The target is a DUF820-containing protein from Candidatus Moduliflexus flocculans, or possibly one domain of it: MSPSKLHSYLQSALDAVFRQFPQFSVFANLTITIADADYIPDVCVYPKFAINFFEPDEIRMTELPQMVVEIVSPTQTIQEVLDKFPIYFQAGIQSCWLVVPQTKTVSVYIAPTQAQVVSMTGEVVDPVLNIRVPLDQIFA

The starting design is a 65-residue minibinder: MTSVAEELREAMRENPDLNSHDREAFELLIRAAEEAEDRGAAREEVEVFLQIGDAIVEQRRRARQ

Computed backbone of the complex, before any changes:
């Protein structure tokens, strides 16, 4: 899927934000497999691990991230994106961020029905990753 | 009980000073709530959209001060 201008901008911003935290390994557009179906979250965040450039490359990860970010694109509805979150949680992913460009909001889910919404000048707090991020670093 | 989609519509009606951008954002939220409610989602799953709508209204109020 080709990203829009806003989607691409926000993905770049989010990748940069997470890479500032040395305790994480951060991936853009990584294919992960859950129950024989493939998913490509915009950002995947894992606990830090070494990248071994001498091992065969993995096209599809069966080890799942601790957290994912999904950015709503113009070709999707919010609900199409949110429908993935119960699948992610059932598989063991521990937090999910919904980023909605039109509303300049980030919603942090730590359970399928439990979200905290952040807008304007607030901070995004993820209690699973134990981080906080000013919203204006994302929507600069 | 009133659905989240209908609460969002009511909030939009109660805030006639929302600009066109804010109204488009509200329409996005209403569609998301309707789709979730039509599939039988629990209210807790849909309430995030109401929280986002509340934030838009509050942002508009602060901008007017």
């Amino acid at each position: 899927m080709s990203p829009s201008k806003l989607h691409s901008y926000l993905q770049s911003a989010l990748d940069a934000v997470f890479r500032q935290f040395p305790q994480f390994s951060v991936f853009a557009n990584l294919t992960i497999t859950i129950a024989d179906a493939d998913y490509i979250p915009d950002v995947c965040v894992y606990p830090k691990f070494a990248i071994n450039f001498f091992e065969p490359d993995e096209i599809r990860m069966t080890e799942l991230p601790q957290m994912v970010v999904e950015i709503v694109s113009p070709t999707q509805t919010i609900q199409e994106v949110l429908d993935k979150f119960p699948i992610y949680f059932q598989a063991g992913i521990q937090s999910c961020w919904l980023v909605v460009p039109q509303t300049k909001t980030v919603s942090v889910y730590i359970a399928p029905t439990q979200a905290q919404v952040v807008s304007m000048t607030g901070e995004v707090v993820d209690p699973v990753l134990n981080i906080r991020v000013p919203l204006d670093q994302i929507f600069a | 009980m009133t659905s989240v989609a209908e609460e969002l519509r009511e909030a939009m009606r109660e805030n006639p000073d929302l600009n066109s951008h804010d109204r488009e954002a509200f329409e996005l939220l209403i569609r998301a709530a309707e789709e979730a409610e039509d599939r039988g989602a629990a209210r807790e799953e849909v309430e995030v959209f109401l929280q986002i709508g509340d934030a838009i209204v509050e942002q508009r109020r602060r901008a007017r001060q």

The site includes a target helix bearing Ile78, Gln79, Leu82 and Asp83, strand residues such as Ala115 and Val117, and loop residues including Thr77, Gln102, Thr103, Thr113 and Met120. The binder meets it with its second and third helices. All structures here are computed, and every verdict on binding is a prediction rather than a measurement. Each mutant is made from, and compared with, the incumbent, the best design so far. Substitutions are always in the binder.

What does p.Leu28Ile do in the second helix? The mutant underperforms the starting design in silico. Leu28 rests against the target's Ile78 and Gln102, while the mutant cannot be placed reliably. Isoleucine is just as hydrophobic but branches nearer the backbone, so shape may matter here.

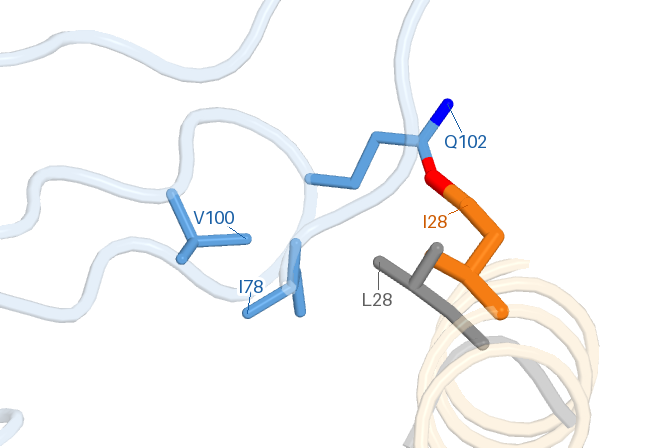
The p.Leu28Ile substitution beside the target's Ile78, Val100 and Gln102, with the old side chain gray, the new one orange and target residues blue. Dashes in these pictures mark polar contacts in a single prediction; the text follows the consensus of the predictions, so the two can differ.

How do p.Leu29Ala, p.Gln51Trp and p.Gln59Leu fare together? They underperform in silico. In the incumbent, Leu29 grazes the target's Ile78, and the third helix sets Gln51 against its Val117 and Gln59 against its Met120. Larger or greasier side chains might suit those two partners, but no dependable pose emerges, and the blame cannot be divided.

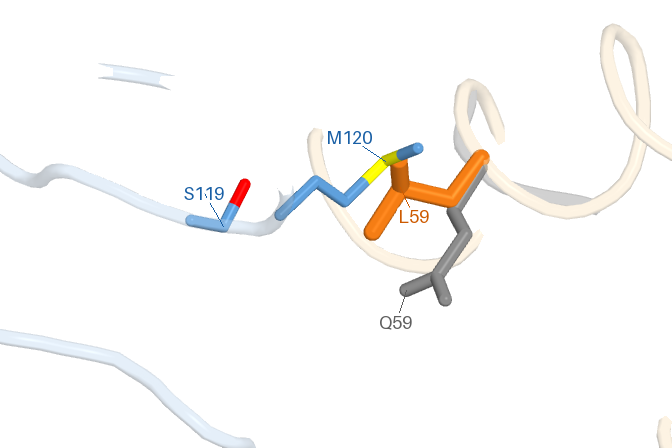
The p.Gln59Leu substitution, laid onto the earlier design's pose, near the target's Ser119 and Met120.

What comes of p.Ala32Ser in the second helix? It outperforms the start in silico by a wide margin and becomes the incumbent. Ala32 simply packs against the target's Ile78; serine keeps that contact and adds a hydrogen bond to the same residue's backbone. Elsewhere, the binder's Ala36 meets the target's Gln79 and Glu24 gains a backbone hydrogen bond with its Gln102, though Glu35 nears the like-charged target Glu80. The hydroxyl probably anchors the helix while adding little bulk.

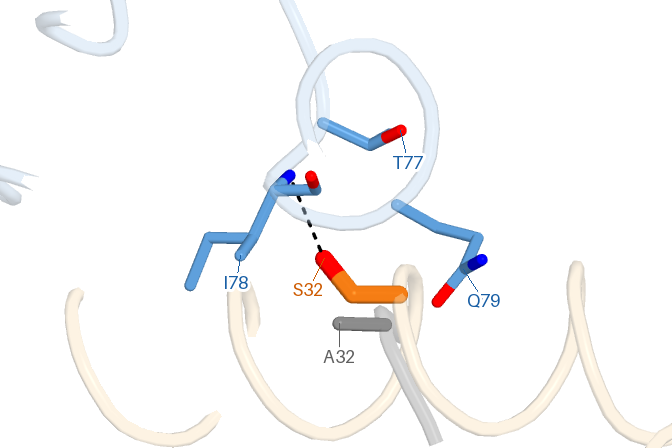
The p.Ala32Ser substitution with the target's Thr77, Ile78 and Gln79.

And p.Ser32Thr, at the same position? In silico, this mutant badly underperforms. Threonine retains a hydroxyl, yet serine's close fit against the target's Ile78 gives way to an uncertain pose. There may be no room for the extra methyl group.

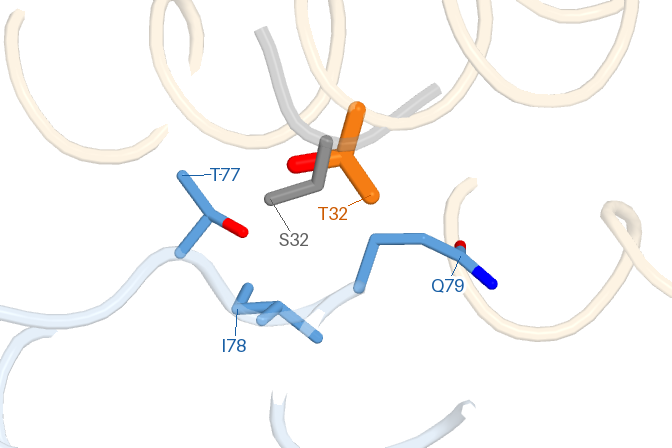
The p.Ser32Thr substitution with the target's Thr77, Ile78 and Gln79.

What happens with p.Asp22Glu, p.Glu35Gln and p.Ile56Val? The trio outperforms the incumbent in silico, and all three are carried forward. Gln35 keeps glutamate's hydrogen bond to the target's Thr77 and packs against Thr77 and Gln79, without placing a negative charge near Glu80 and Asp83. The binder's Val56 touches the target's Thr103 as isoleucine did, position 22 makes no lasting contact either way, and Glu24 loses its backbone bond. Relief of repulsion is plausible, but this mutant cannot assign credit.

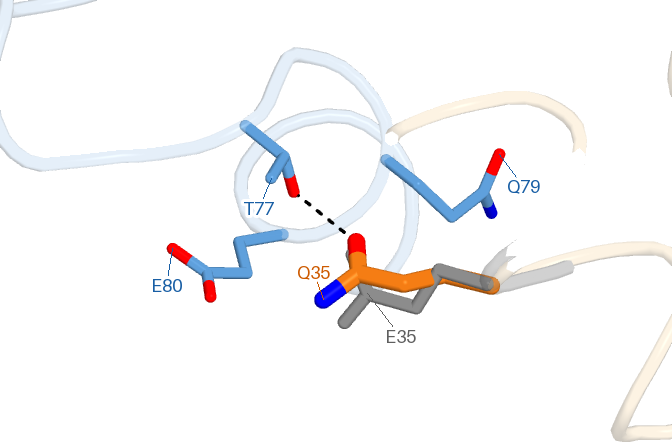
The p.Glu35Gln substitution with the target's Thr77, Gln79 and Glu80.

Where do p.Ser32Leu, p.Val56Ile and p.Glu58Ile lead? The result heavily underperforms in silico, with no trustworthy pose. Leucine cannot make serine's hydrogen bond to the target's Ile78, Ile56 restores the original side chain facing its Thr103, and Ile58 replaces a glutamate lying on its Met120. Crowding at position 32 is a reasonable suspect, though not isolated.

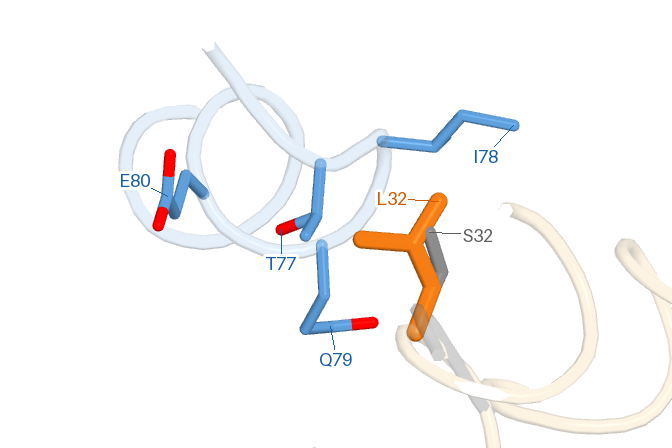
The p.Ser32Leu substitution, laid onto the earlier design's pose, with the target's Thr77, Ile78, Gln79 and Glu80.

What is the effect of p.Glu45Ala in the third helix? The mutant roughly matches the incumbent in silico and is not kept. Glu45 leans on the target's Thr113, which alanine hardly reaches. The binder's neighbouring Glu44 picks up a hydrogen bond to that threonine, perhaps compensating.

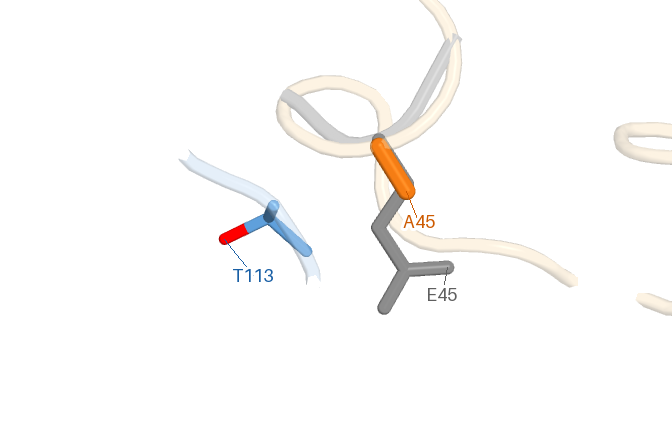
The p.Glu45Ala substitution beside the target's Thr113.

How does the third helix take p.Glu45Thr, p.Phe49Ile and p.Ile52Thr? This combination underperforms sharply in silico. Phe49 spans the target's Ile78, Gln79 and Leu82, whereas isoleucine reaches only Ile78. Thr52 keeps the target's Thr103 but trades hydrophobic Val117 for Thr105, and Thr45 leaves Thr113. The binder's Val48 also loses the target's Ala115. Despite new contacts from the second helix, thinner hydrophobic packing probably costs the design.

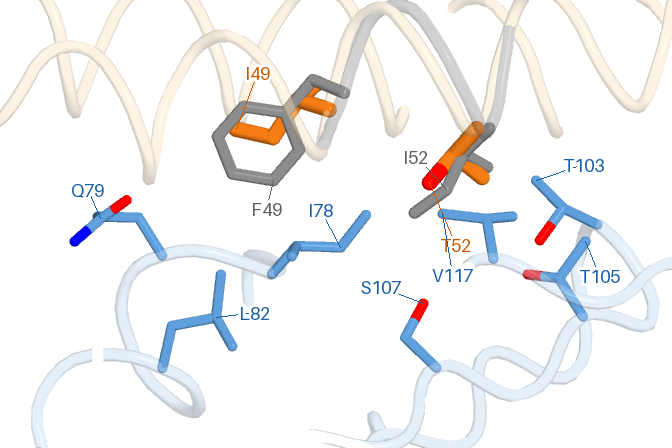
The p.Ile52Thr and p.Phe49Ile substitutions among target residues including Ile78, Leu82, Thr103 and Val117.

What about p.Gln35Asn, p.Val48Tyr and p.Glu58Asn? Together they underperform in silico by a long way. The residues replaced contact the target's Thr77 and Gln79, its Ala115 and its Met120, respectively. Asparagine may be too short, or tyrosine too bulky, but without a credible pose the contacts cannot say.

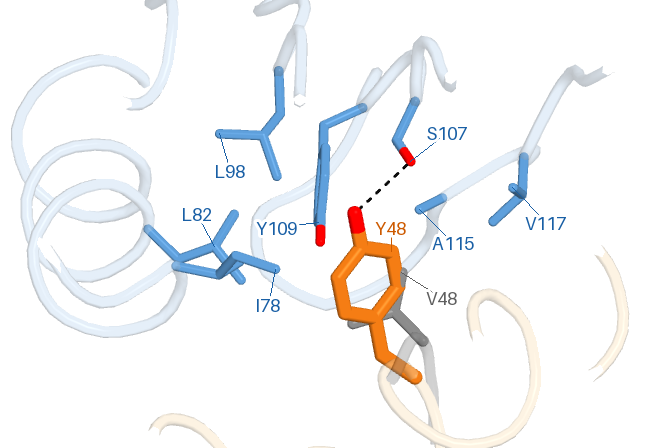
The p.Val48Tyr substitution among target residues including Leu82, Tyr109, Ala115 and Val117.

How do p.Leu28Phe, p.Glu58Arg and p.Arg62Glu compare? In silico they greatly underperform. Phe28 keeps leucine's target partners, now Thr77, Ile78 and Gln102, and adds Val72 and Val100. However, positions 58 and 62 both let go of the target's Met120, and the binder's Ala25 shifts from the target's Gln102 to Thr103. Contacts with Gln79 and Ala115 are lost too. One residue touching more of the target need not mean a better overall fit.

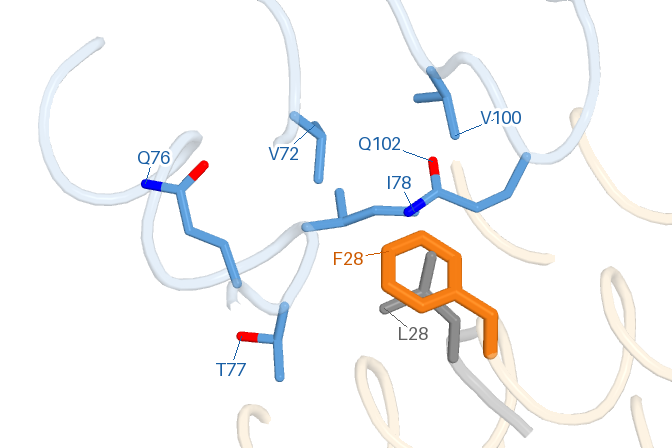
The p.Leu28Phe substitution with target residues including Val72, Ile78, Val100 and Gln102.

What follows from p.Ser32His alone? It underperforms severely in silico. Histidine still hydrogen-bonds to the backbone of the target's Ile78 and also packs on Thr77, but the binder's Gln35 loses its hold on Thr77 and Gln79. The ring seems to displace the helix, suggesting that the hydrogen bond pays only when a small side chain supplies it.

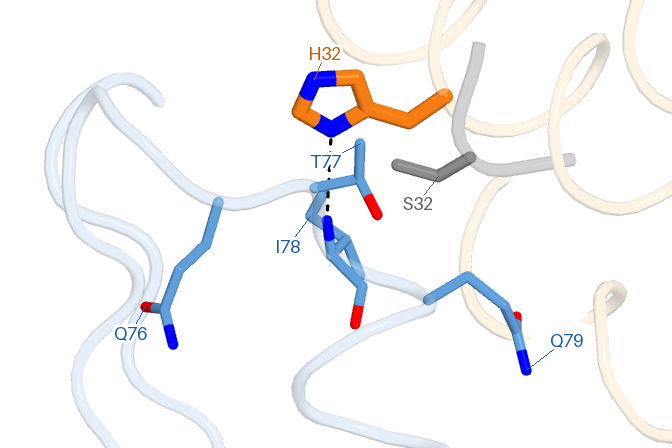
The p.Ser32His substitution with the target's Gln76, Thr77, Ile78 and Gln79.

What does p.Arg39Glu, a charge reversal in the second helix, bring? The mutant is about level with the incumbent in silico and is not adopted. A salt bridge to the target's Asp83 becomes a meeting of like charges, and the binder's Val48 slips off the target's Ala115. The contacts do not explain this tolerance, though water may screen the charges.

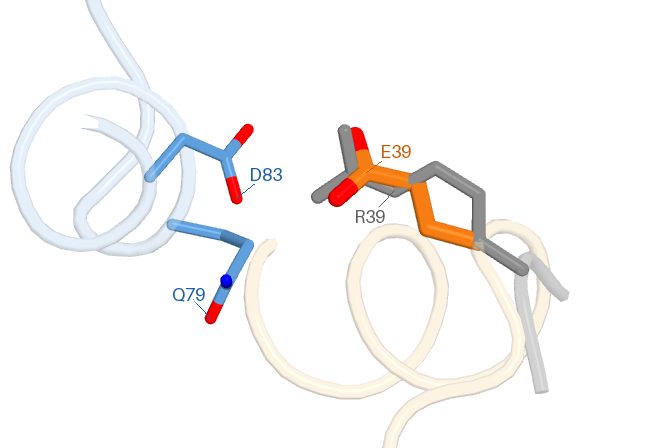
The p.Arg39Glu substitution with the target's Gln79 and Asp83.

How do p.Ser32Tyr, p.Phe49Met and p.Glu58Asp turn out? They markedly underperform in silico. Tyr32 lies across the target's Ile78, Gln79 and Leu82 but lacks serine's backbone bond. Met49 retains only Ile78 of phenylalanine's three partners, and the shorter Asp58 scarcely reaches the target's Met120. The binder's Gln35 hydrogen bond and Arg39 salt bridge also vanish. Tyrosine may disturb the seating of the helix, although the three effects cannot be separated.

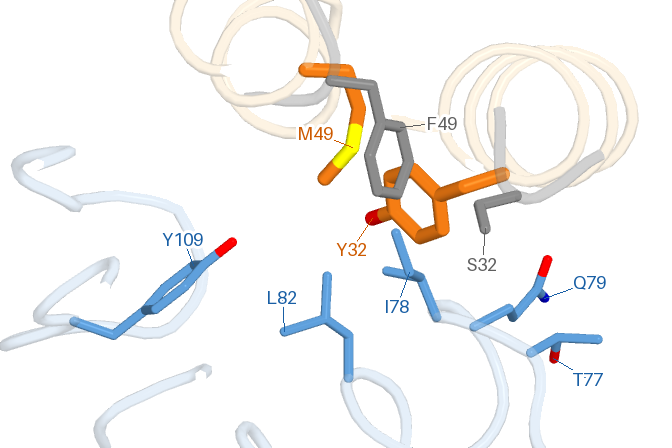
The p.Ser32Tyr and p.Phe49Met substitutions with target residues including Ile78, Gln79 and Leu82.

And the neutral substitution p.Arg39Asn? It ties, more or less, in silico, so the incumbent stays. Asparagine gives up the salt bridge to the target's Asp83 and finds no stable replacement. Taken with the charge reversal, this suggests the bridge contributes little.

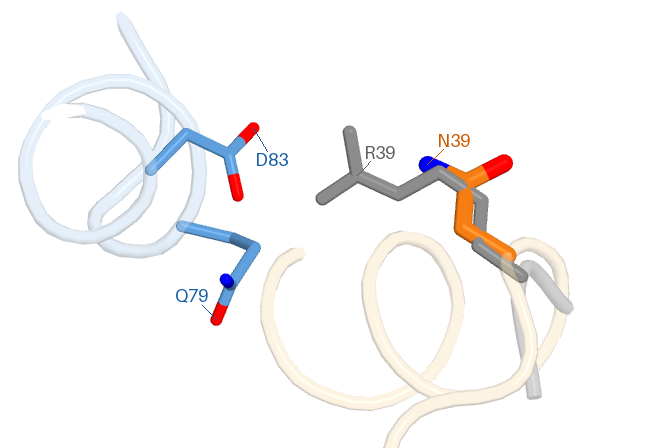
The p.Arg39Asn substitution with the target's Gln79 and Asp83.

What happens when p.Gln35Glu restores the original residue? Little changes in silico, and glutamine is retained. Glutamate keeps the hydrogen bond to the target's Thr77 and the packing on Gln79, while again sitting near acidic Glu80 and Asp83. Removing this charge is therefore unlikely to explain the earlier triple mutant's gain by itself.

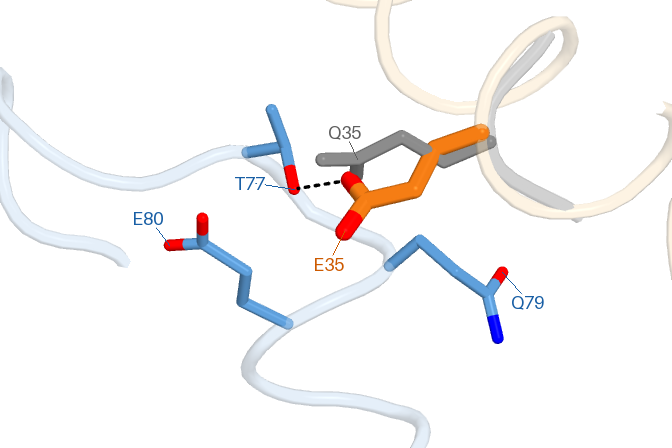
The p.Gln35Glu substitution with the target's Thr77, Gln79 and Glu80.

How does p.Leu28Val fare? The mutant underperforms in silico, and by a lot. Of leucine's three target partners, the shorter valine keeps Ile78 and loses Thr77 and Gln102, while the binder's Gln35 stops packing on the target's Gln79. As with isoleucine, branching next to the backbone seems a poor fit.

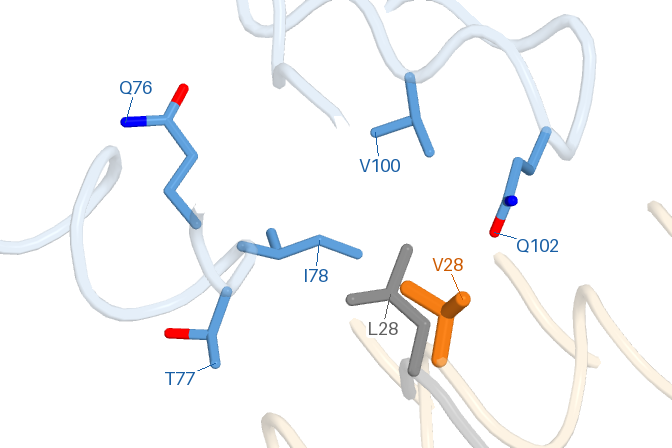
The p.Leu28Val substitution with target residues including Thr77, Ile78 and Gln102.

What of p.Leu28Asp? It underperforms the incumbent in silico. Aspartate only brushes the target's Gln102, abandoning Thr77 and Ile78. The binder's Leu29 now packs on Ile78, and Ser32 bonds to the backbone of the target's Gln79. This rearrangement may be why a charged residue costs less than valine does, so hydrophobicity alone does not describe the position.

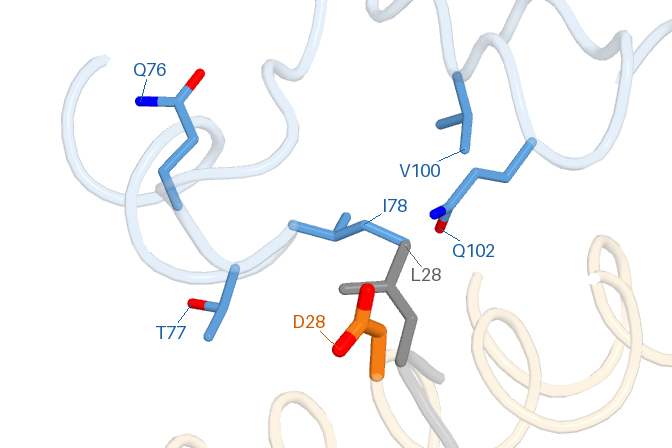
The p.Leu28Asp substitution with target residues including Thr77, Ile78 and Gln102.

The best design overall carries p.Asp22Glu, p.Ala32Ser, p.Glu35Gln and p.Ile56Val, has a confidently predicted interface, and far outperforms the start in silico: MTSVAEELREAMRENPDLNSHEREAFELLIRSAEQAEDRGAAREEVEVFLQIGDAVVEQRRRARQ

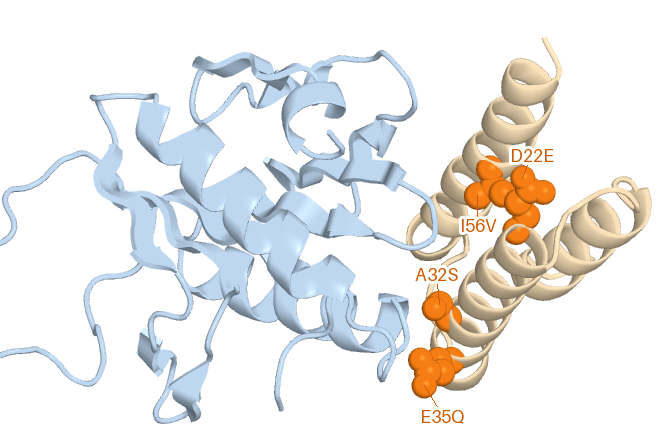
The final complex, with the target pale blue, the binder pale orange and side chains that differ from the start as orange spheres.

The predictions favor a binder fitted closely around the target's Ile78. The clearest preferences are serine at binder position 32, small and able to hydrogen-bond to that residue's backbone, and leucine at 28, spanning the target's Thr77, Ile78 and Gln102. At 35, glutamine or glutamate can bond to Thr77.

On the third helix, the models favor keeping aromatic Phe49 against the target's Ile78 and Leu82, hydrophobic Val48 and Ile52 over its Ala115 and Val117, and the long side chains at 58, 59 and 62 around its Met120, although these were changed only in combination. Binder positions 39 and 45 appear forgiving. The predictions disfavor anything larger than serine at 32, shorter or differently branched residues at 28, and extra bulk that gains local contacts at the expense of those around it.